# Fitting a minibinder to a Metallibacterium peroxidase

A tyrosine with a second tyrosine right beside it marks one helix of this target, a peroxidase from Metallibacterium. Such rings offer both a surface to pack against and a hydroxyl for hydrogen bonding. The binder has 66 residues, forming two helices and a C-terminal tail.

Target sequence: MAWINSIDEAHADGALAAFYADLRARRGQSTPIIEAQGLDVEALQQHLALYSHLMFAPGGVPRDEREIIAVVVSAANGCGYCVREHLGRLQYYIEEDDALQAVRAAPETIADARQRAIALYARKLTLQPHALRAGDIAALRAQGLDDADILRVNLITAYFNFVNRIAQGLGVDADAS

Starting binder: MEEELIKVIQILFEEVFNLSEELKKLIKKTDDPEERKELKKKRKEAREKMREFYDENGDIAQVIDI

In silico complex, binder last:
């Protein structure tokens, strides 16, 4: 349960009620992190639009690589809630449990060179943004990422830092059962 | 109708994934090398189709849980 007061679906009115009705009709149930943001429906709607675009819009970074970023950033930030959610999605792409756990626990050991380069960029940008250098971009280019791909990797990394802070800062992560 | 179709797609995708995971367990328990090889091939093909479907249709309606 989050640390700030929130309006659950049963008590929502106005724009928030409309938001929940649309969410339930299209995508099933609401989730704890969505509910924690309900006091600012405008921000929540824009947040979900950005999430949907970054994670699902077509592009040169396939979805397995986008989910790798989500897991790597969330593990680096210690966001157990986000790790569990995105590891569950990454399992659609990575069959072997050891490989799946490497993304969470030891991204430097990822066997695929392109996946590893993306993961290491995401972790470095998360933990040591001050230490980024042009060579970090060159490492991504060496794996065939063009400028649009690199921007998508950067934006997804920044995005999961954003959502990890929402979850952790509001106690969504601390109450994960 | 579109809403109902989306819900059916979500249920079917989850069921196919669950069956693929049960097949993984069966492969680990299969002693016959030729049977195990055939099961691995079938599972690999099915998972490739699952990934293609998810890549093409993931924006339809995955629950947004960040």
């Amino acid at each position: 349960m989050a640390w700030i007061n929130s309006i659950d679906e049963a008590h929502a009115d106005g724009a928030l009620a409309a938001f929940y009705a649309d969410l339930r009709a299209r995508r099933g149930q609401s989730t704890p992190i969505i509910e924690a943001q309900g006091l600012d429906v405008e921000a929540l709607q824009q947040h979900l639009a950005l999430y949907s675009h970054l994670m699902f819009a077509p592009g040169g970074v396939p979805r397995d690589e986008r989910e790798i970023i989500a897991v790597v950033v969330s593990a680096a930030n210690g966001c157990g809630y986000c790790v569990r959610e995105h590891l569950g999605r990454l399992q659609y792409y990575i069959e072997e449990d050891d490989a799946l756990q490497a993304v969470r626990a030891a991204p430097e050991t990822i066997a695929d060179a392109r996946q590893r380069a993306i993961a290491l960029y995401a972790r470095k940008l998360t933990l040591q943004p001050h230490a980024l250098r042009a060579g970090d971009i060159a490492a991504l280019r060496a794996q065939g990422l063009d400028d649009a791909d690199i921007l998508r990797v950067n934006l997804i990394t920044a995005y999961f830092n954003f959502v990890n802070r929402i979850a952790q800062g509001l106690g969504v992560d601390a109450d994960a059962s | 109708m579109e809403e109902e179709l989306i819900k059916v797609i979500q249920i079917l995708f989850e069921e196919v994934f669950n069956l693929s995971e049960e097949l993984k367990k069966l492969i680990k328990k299969t002693d016959d090398p030729e049977e195990r090889k055939e099961l691995k091939k079938k599972r690999k093909e099915a998972r490739e189709k699952m990934r293609e479907f998810y890549d093409e249709n993931g924006d339809i309606a995955q629950v947004i849980d960040i």

All structures and binding effects here come from computation, not experiment. Mutations are always in the binder, and each trial builds on the current lead.

## The helices and the tail tip

Trial 1 combines Arg47→Phe and Tyr54→Leu in helix 2 with Ile66→Val at the tail tip. The starting design has no reliable pose, so the old contacts are unknown. Predicted affinity improves, and this becomes the current lead. Phe47 lies against target Tyr92, Tyr93, Ile94 and Glu95, and Leu54 against Tyr93. Val66 touches target Tyr92 and makes backbone hydrogen bonds to Arg63 and Tyr93. Covering the tyrosines with nonpolar groups plausibly helps, though no single mutation can claim the gain.

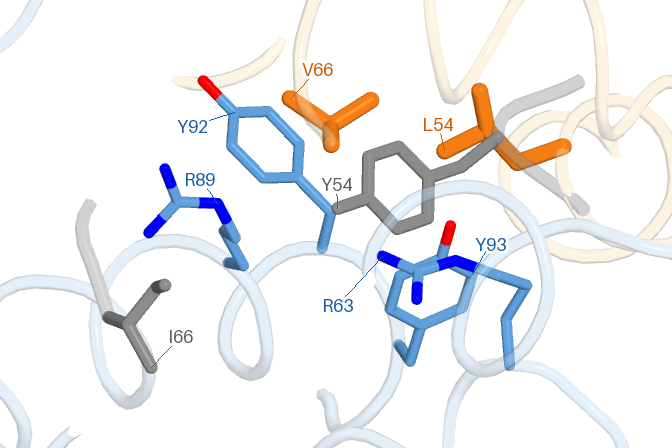
Ile66→Val and Tyr54→Leu near target Arg63, Arg89, Tyr92 and Tyr93, with old side chains gray, new ones orange and target residues blue. These views use one predicted model apiece and draw its polar contacts as dashes; only those that persist from model to model count as bonds in the text.

Trial 2 applies Phe47→Ala and Leu54→Phe to two residues resting on target Tyr93. My guess from the modelling is that the pair weakens binding. No dependable pose remains, perhaps because alanine covers so little of the surface that Phe47 spans.

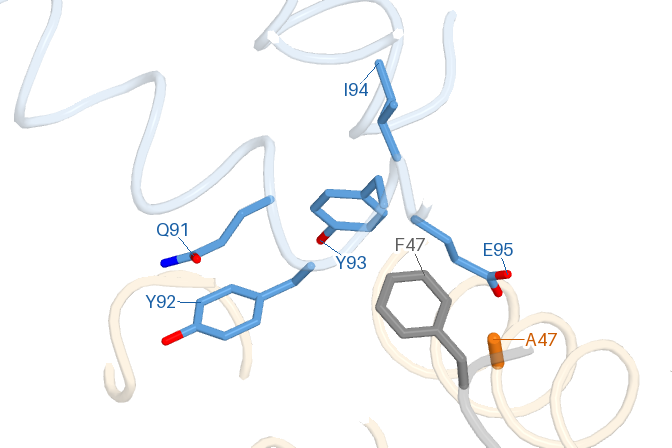
Phe47→Ala beside target residues Gln91 through Glu95.

Trial 3 makes Gln10→Asn, Glu14→Gly and Val66→Ala. Gln10 and Glu14 only graze target Arg27 and Tyr92, respectively, while Val66 packs against Tyr92. The variant is predicted to be far less able to bind. Its placement is uncertain, but glycine could loosen helix 1, and alanine offers less packing surface.

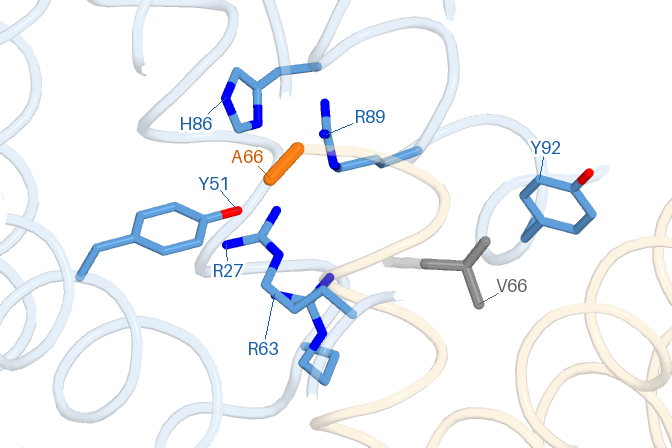
Val66→Ala overlaid on the lead's pose, near target Arg63, Arg89 and Tyr92.

Trial 4 pairs Phe17→Tyr with Leu54→Glu. Phe17 contacts target Gln91 and Tyr92, and Leu54 contacts Tyr93. This variant is expected to bind much less tightly than the current lead. It finds no convincing pose, and I suspect that a charge at 54 suits the aromatic patch poorly.

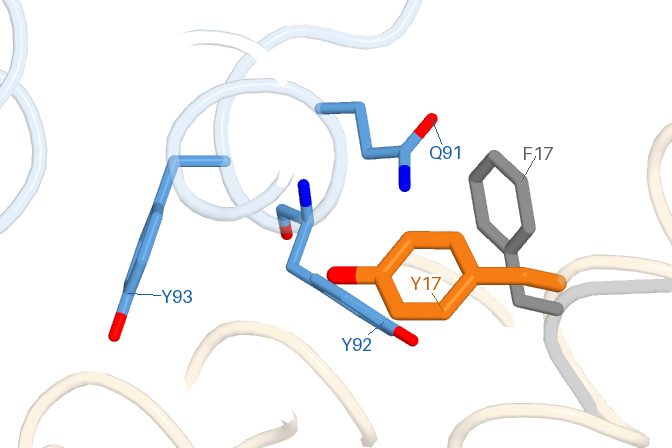
Phe17→Tyr overlaid on the lead's pose, beside target Gln91, Tyr92 and Tyr93.

Trial 5 tries Phe47→Thr and Val66→Pro, changing two residues that touch target Tyr92. Predicted affinity falls sharply, and the pose becomes unreliable. Threonine lacks the ring's reach, and proline has no backbone NH to donate, so either could be responsible.

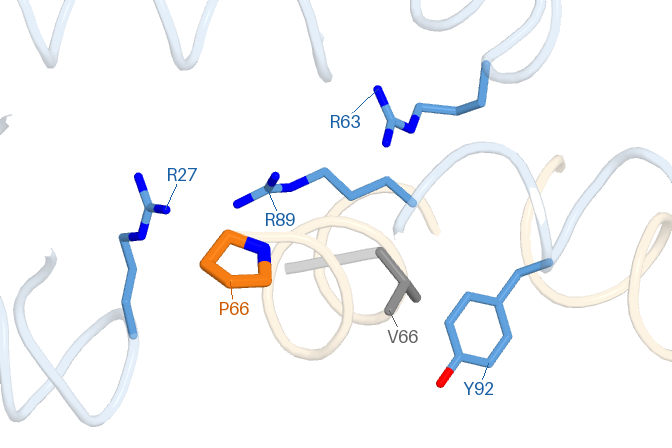
Val66→Pro overlaid on the lead's pose, near target Arg63, Arg89 and Tyr92.

Trial 6 combines Phe17→Gln, Arg51→Val and Val66→Asp. Phe17 and Val66 lean on target Tyr92, and Arg51 on Tyr93. My reading of the prediction is that binding weakens greatly. There are no trustworthy new contacts, but stripping surface from around both tyrosines is a plausible cause.

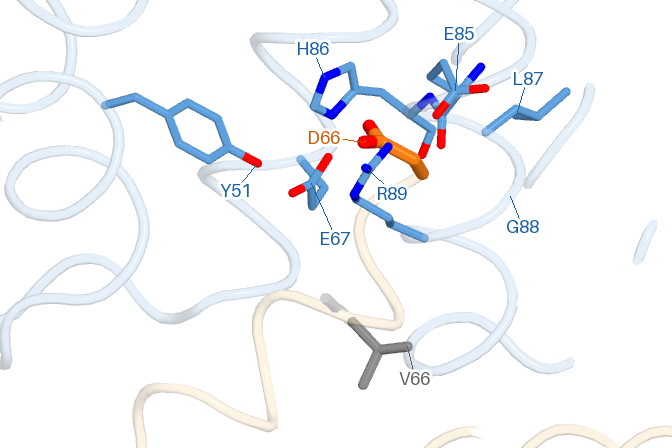
Val66→Asp overlaid on the lead's pose, near target Tyr51, Glu85, His86 and Arg89.

## The tail and the face of helix 2

Trial 7 brings Leu54→Tyr, Val63→Pro and Asp65→Ala. Leu54 touches target Tyr93, and Val63 brushes Arg26 and Arg27. Asp65 forms salt bridges with target Arg27 and Arg89, plus a backbone hydrogen bond to Arg89. The model leaves this variant better able to bind, and all three mutations carry forward.

The pose shifts. The restored Tyr54 packs against target Arg89, Tyr92 and Tyr93, with a backbone hydrogen bond to Arg63. Pro63 meets target Gln29 and makes a backbone hydrogen bond to Arg89, while Ala65 rests on Glu85. Binder Asp55, Asp59 and Gln62 gain contacts with target Tyr93, Phe56 and Gly88, respectively. Val66 leaves Tyr92 for a largely nonpolar pocket. The new fit apparently outweighs the lost salt bridges.

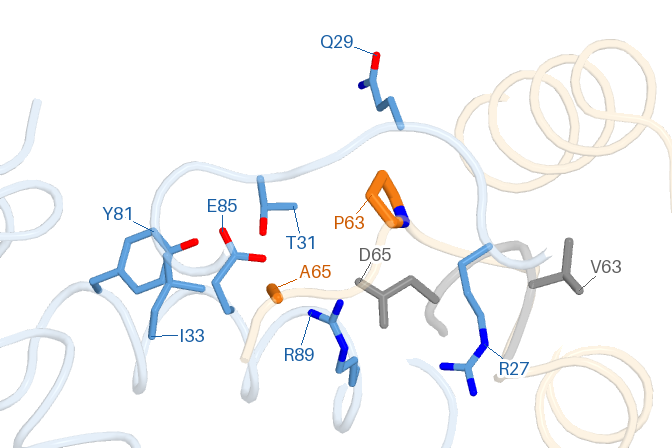
Asp65→Ala and Val63→Pro, with the old binder overlaid on the new pose, near target Arg27, Gln29, Glu85 and Arg89.

Trial 8 makes Gln10→Arg, Arg51→Phe and Ala65→Asn. Gln10 now hydrogen-bonds to the backbone of target Arg27, and Ala65 touches Glu85. Arg51 forms a salt bridge with target Asp64, packs on Tyr93 and hydrogen-bonds to its backbone. Computed binding is far weaker than the current lead's, with no settled pose. Phenylalanine cannot make either polar interaction of Arg51, and Arg10 may repel target Arg27.

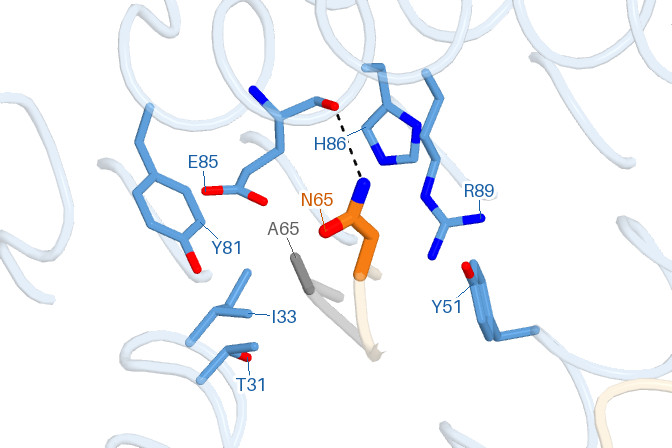
Ala65→Asn near target Tyr81, Glu85, His86 and Arg89.

Trial 9 combines Arg51→Glu, Ile64→Pro and Val66→Phe. Arg51 pairs with target Asp64. Ile64 packs against target Arg27, Ile34, Leu48 and Tyr51, with a backbone hydrogen bond to Thr31. Val66 sits among target His47, Tyr51, Tyr159, Phe160 and Val163. Predicted affinity is badly compromised, and the pose is unresolved. Glu51 would face a like charge, while proline and a rigid ring may fit the pocket poorly.

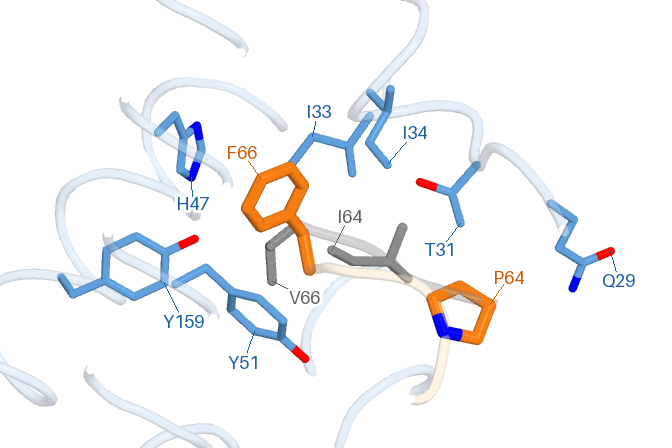
Val66→Phe and Ile64→Pro near target Thr31, Ile34, His47, Tyr51 and Tyr159.

Trial 10 pairs Phe13→Tyr, at a contact with target Tyr92, with Arg51→Lys, at the bridge to Asp64. My guess, going by the model, is that binding drops steeply. No clear pose survives these conservative changes. Lysine keeps the charge but lacks arginine's flat, multi-donor head, though the added hydroxyl at 13 could equally be the problem.

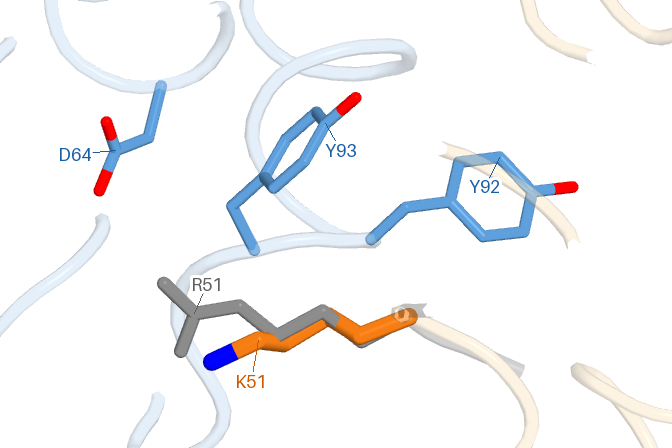
Arg51→Lys beside target Asp64, Tyr92 and Tyr93.

Trial 11 applies Tyr54→Phe, Ile64→Val and Ala65→Arg. Tyr54 covers target Arg89 and the tyrosine pair, Ile64 reaches Ile34 and Leu48, and Ala65 touches Glu85. The variant is thought to be much less able to bind, and cannot be placed reliably. Valine may underfill its site, and arginine may be too bulky at 65 despite the neighbouring acid.

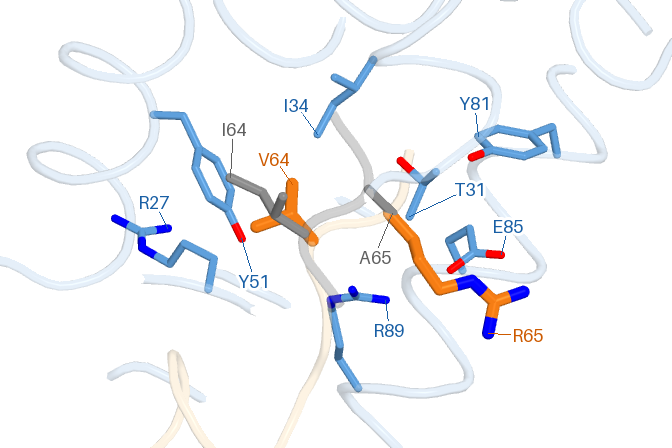
Ile64→Val and Ala65→Arg overlaid on the lead's pose, near target Ile34, Tyr51, Glu85 and Arg89.

Trial 12 makes Arg51→Glu, Ile64→Gln and Ala65→Phe, at contacts with target Asp64, Leu48 and Glu85, respectively. Modelled binding is far looser than the current lead's, without a credible pose. Besides the charge reversal, a polar amide among nonpolar neighbours probably costs something.

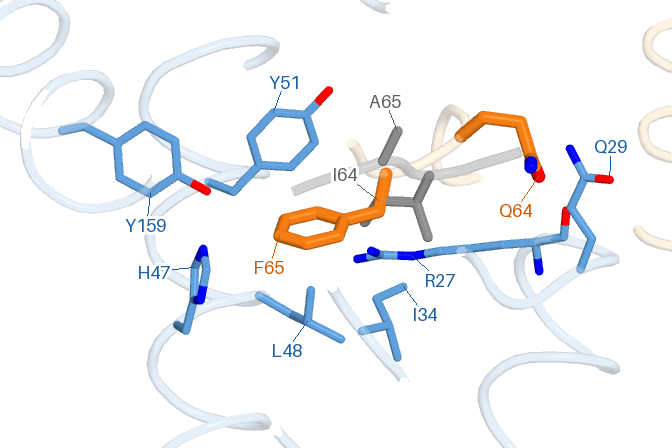
Ile64→Gln and Ala65→Phe near target Arg27, Ile34, Leu48 and Tyr51.

Trial 13 tries Phe47→Ile, Ile64→Glu and Ala65→Ile. Phe47 spans target Tyr92 through Glu95, Ile64 lies against Ile34 and Leu48, and Ala65 against Glu85. Expected affinity is greatly reduced, and no firm pose emerges. Burying a carboxylate at 64 would be expensive, although losing the ring at 47 or crowding 65 may also contribute.

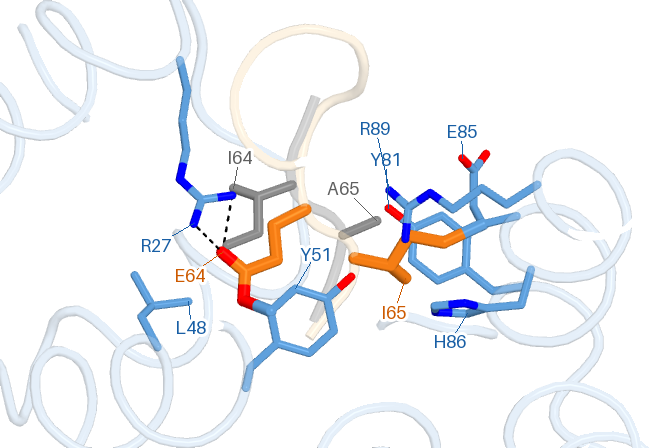
Ile64→Glu and Ala65→Ile near target Leu48, Tyr51, Glu85 and Arg89.

## Around target Tyr92 and along the tail

Trial 14 pairs Phe47→Tyr with Gln62→His. Phe47 lies across target Tyr92 through Glu95, while Gln62 hydrogen-bonds to the Gly88 backbone and touches Arg89. I read the prediction as weaker binding. Tyr47 hydrogen-bonds to the backbone of target Gln91, Tyr92, Ile94 and Glu95, but no longer packs on Tyr93 or Ile94. His62 trades the Gly88 bond for one to Tyr92, and Arg51 loses its salt bridge. The extra hydrogen bonds apparently do not repay those losses.

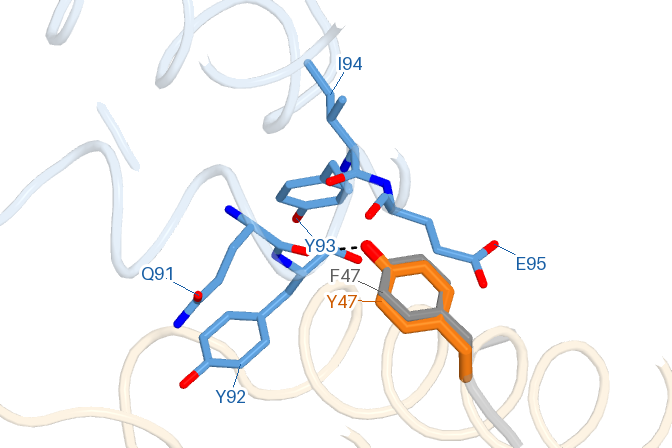
Phe47→Tyr beside target residues Gln91 through Glu95.

Trial 15 makes Phe13→Met and Val66→Met. Phe13 rests on target Tyr92, and Val66 occupies the pocket, with backbone hydrogen bonds to Gln37 and His47. The variant is predicted to be far better able to bind, and becomes the current lead. Met13 keeps the Tyr92 packing and adds a backbone hydrogen bond to it. Met66 contacts target Ile33, Ile34, His47, Leu48 and Tyr51, and its backbone bond is now to Tyr159. Flexible nonpolar chains may mould to these surfaces better, but the two effects cannot be separated.

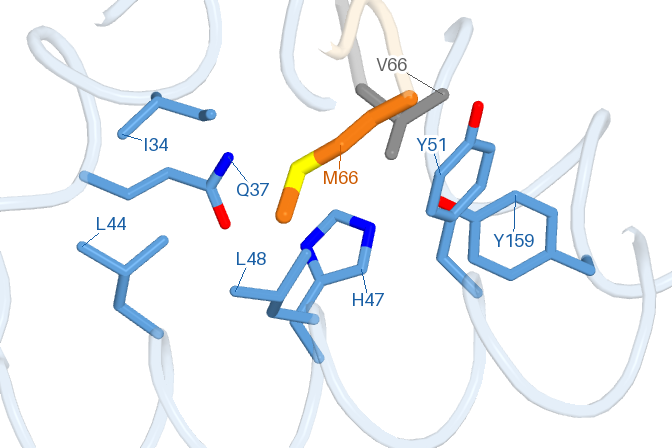
Val66→Met among target Ile34, His47, Leu48, Tyr51 and Tyr159.

Trial 16 combines Asn57→Phe, Asp59→Glu and Gln62→Val. Asn57 has no lasting target contact, Asp59 touches target Phe56, and Gln62 bonds to Gly88. The variant is computed to bind much less tightly than the current lead. Phe57 makes no steady contact either. Glu59 gains a salt bridge to target Arg27 and a hydrogen bond to Ser52, and Val62 packs on Arg89 and Tyr92. However, the Gly88 bond disappears, as do the backbone bonds of Met13 and Ile64, and binder Lys7 approaches the like-charged target Arg24. Ala65 trades its Glu85 contact for backbone bonds to target Tyr51 and His86. With gains and losses mixed, the contacts only partly explain so large a drop.

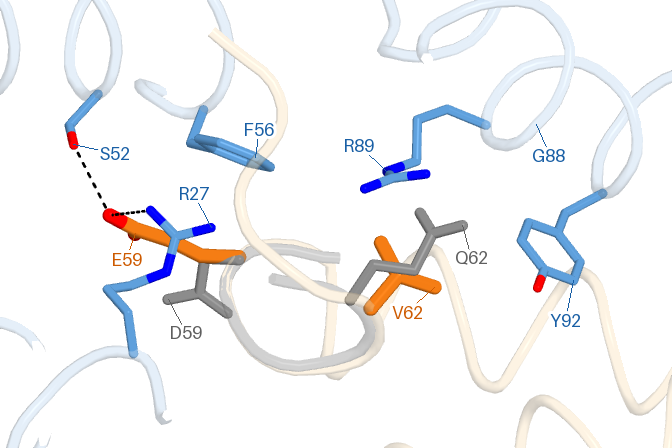
Asp59→Glu and Gln62→Val near target Arg27, Ser52, Phe56, Gly88, Arg89 and Tyr92.

## The whole interface

The best design comes from trial 15, with a confidently modelled interface and far better predicted binding than the start. It carries Phe13→Met, Arg47→Phe, Val63→Pro, Asp65→Ala and Ile66→Met, with position 54 back to tyrosine.

Final binder: MEEELIKVIQILMEEVFNLSEELKKLIKKTDDPEERKELKKKRKEAFEKMREFYDENGDIAQPIAM

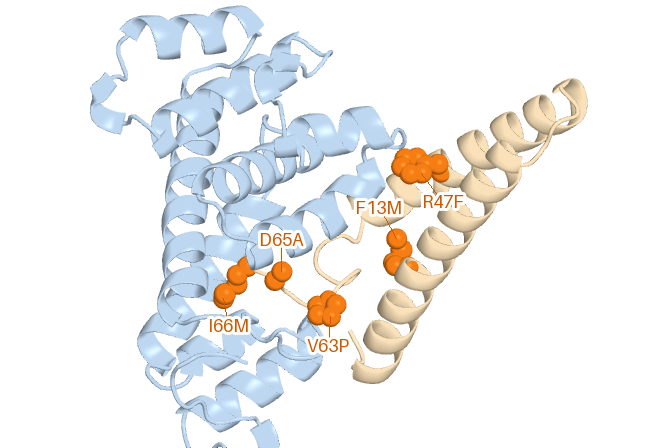
The final complex, with the target pale blue, the binder pale orange and side chains that differ from the start as orange spheres.

Because every trial changes several residues, these preferences are inferences. Around target Tyr92 and Tyr93, the predictions favor nonpolar and aromatic cover from binder Met13, Phe17, Phe47 and Tyr54, with Arg51 bridging to target Asp64. In the tail, they favor Gln62 to bond with target Gly88, proline at 63 and a small alanine at 65. Ile64 and Met66 supply aliphatic bulk for the pocket around target Ile34, Leu48 and Tyr51.

The predictions disfavor designs that lose the ring at 47, replace Arg51, enlarge Ala65 or put polar groups at 64 or 66. They also caution against chasing new hydrogen bonds or salt bridges at the expense of the existing fit.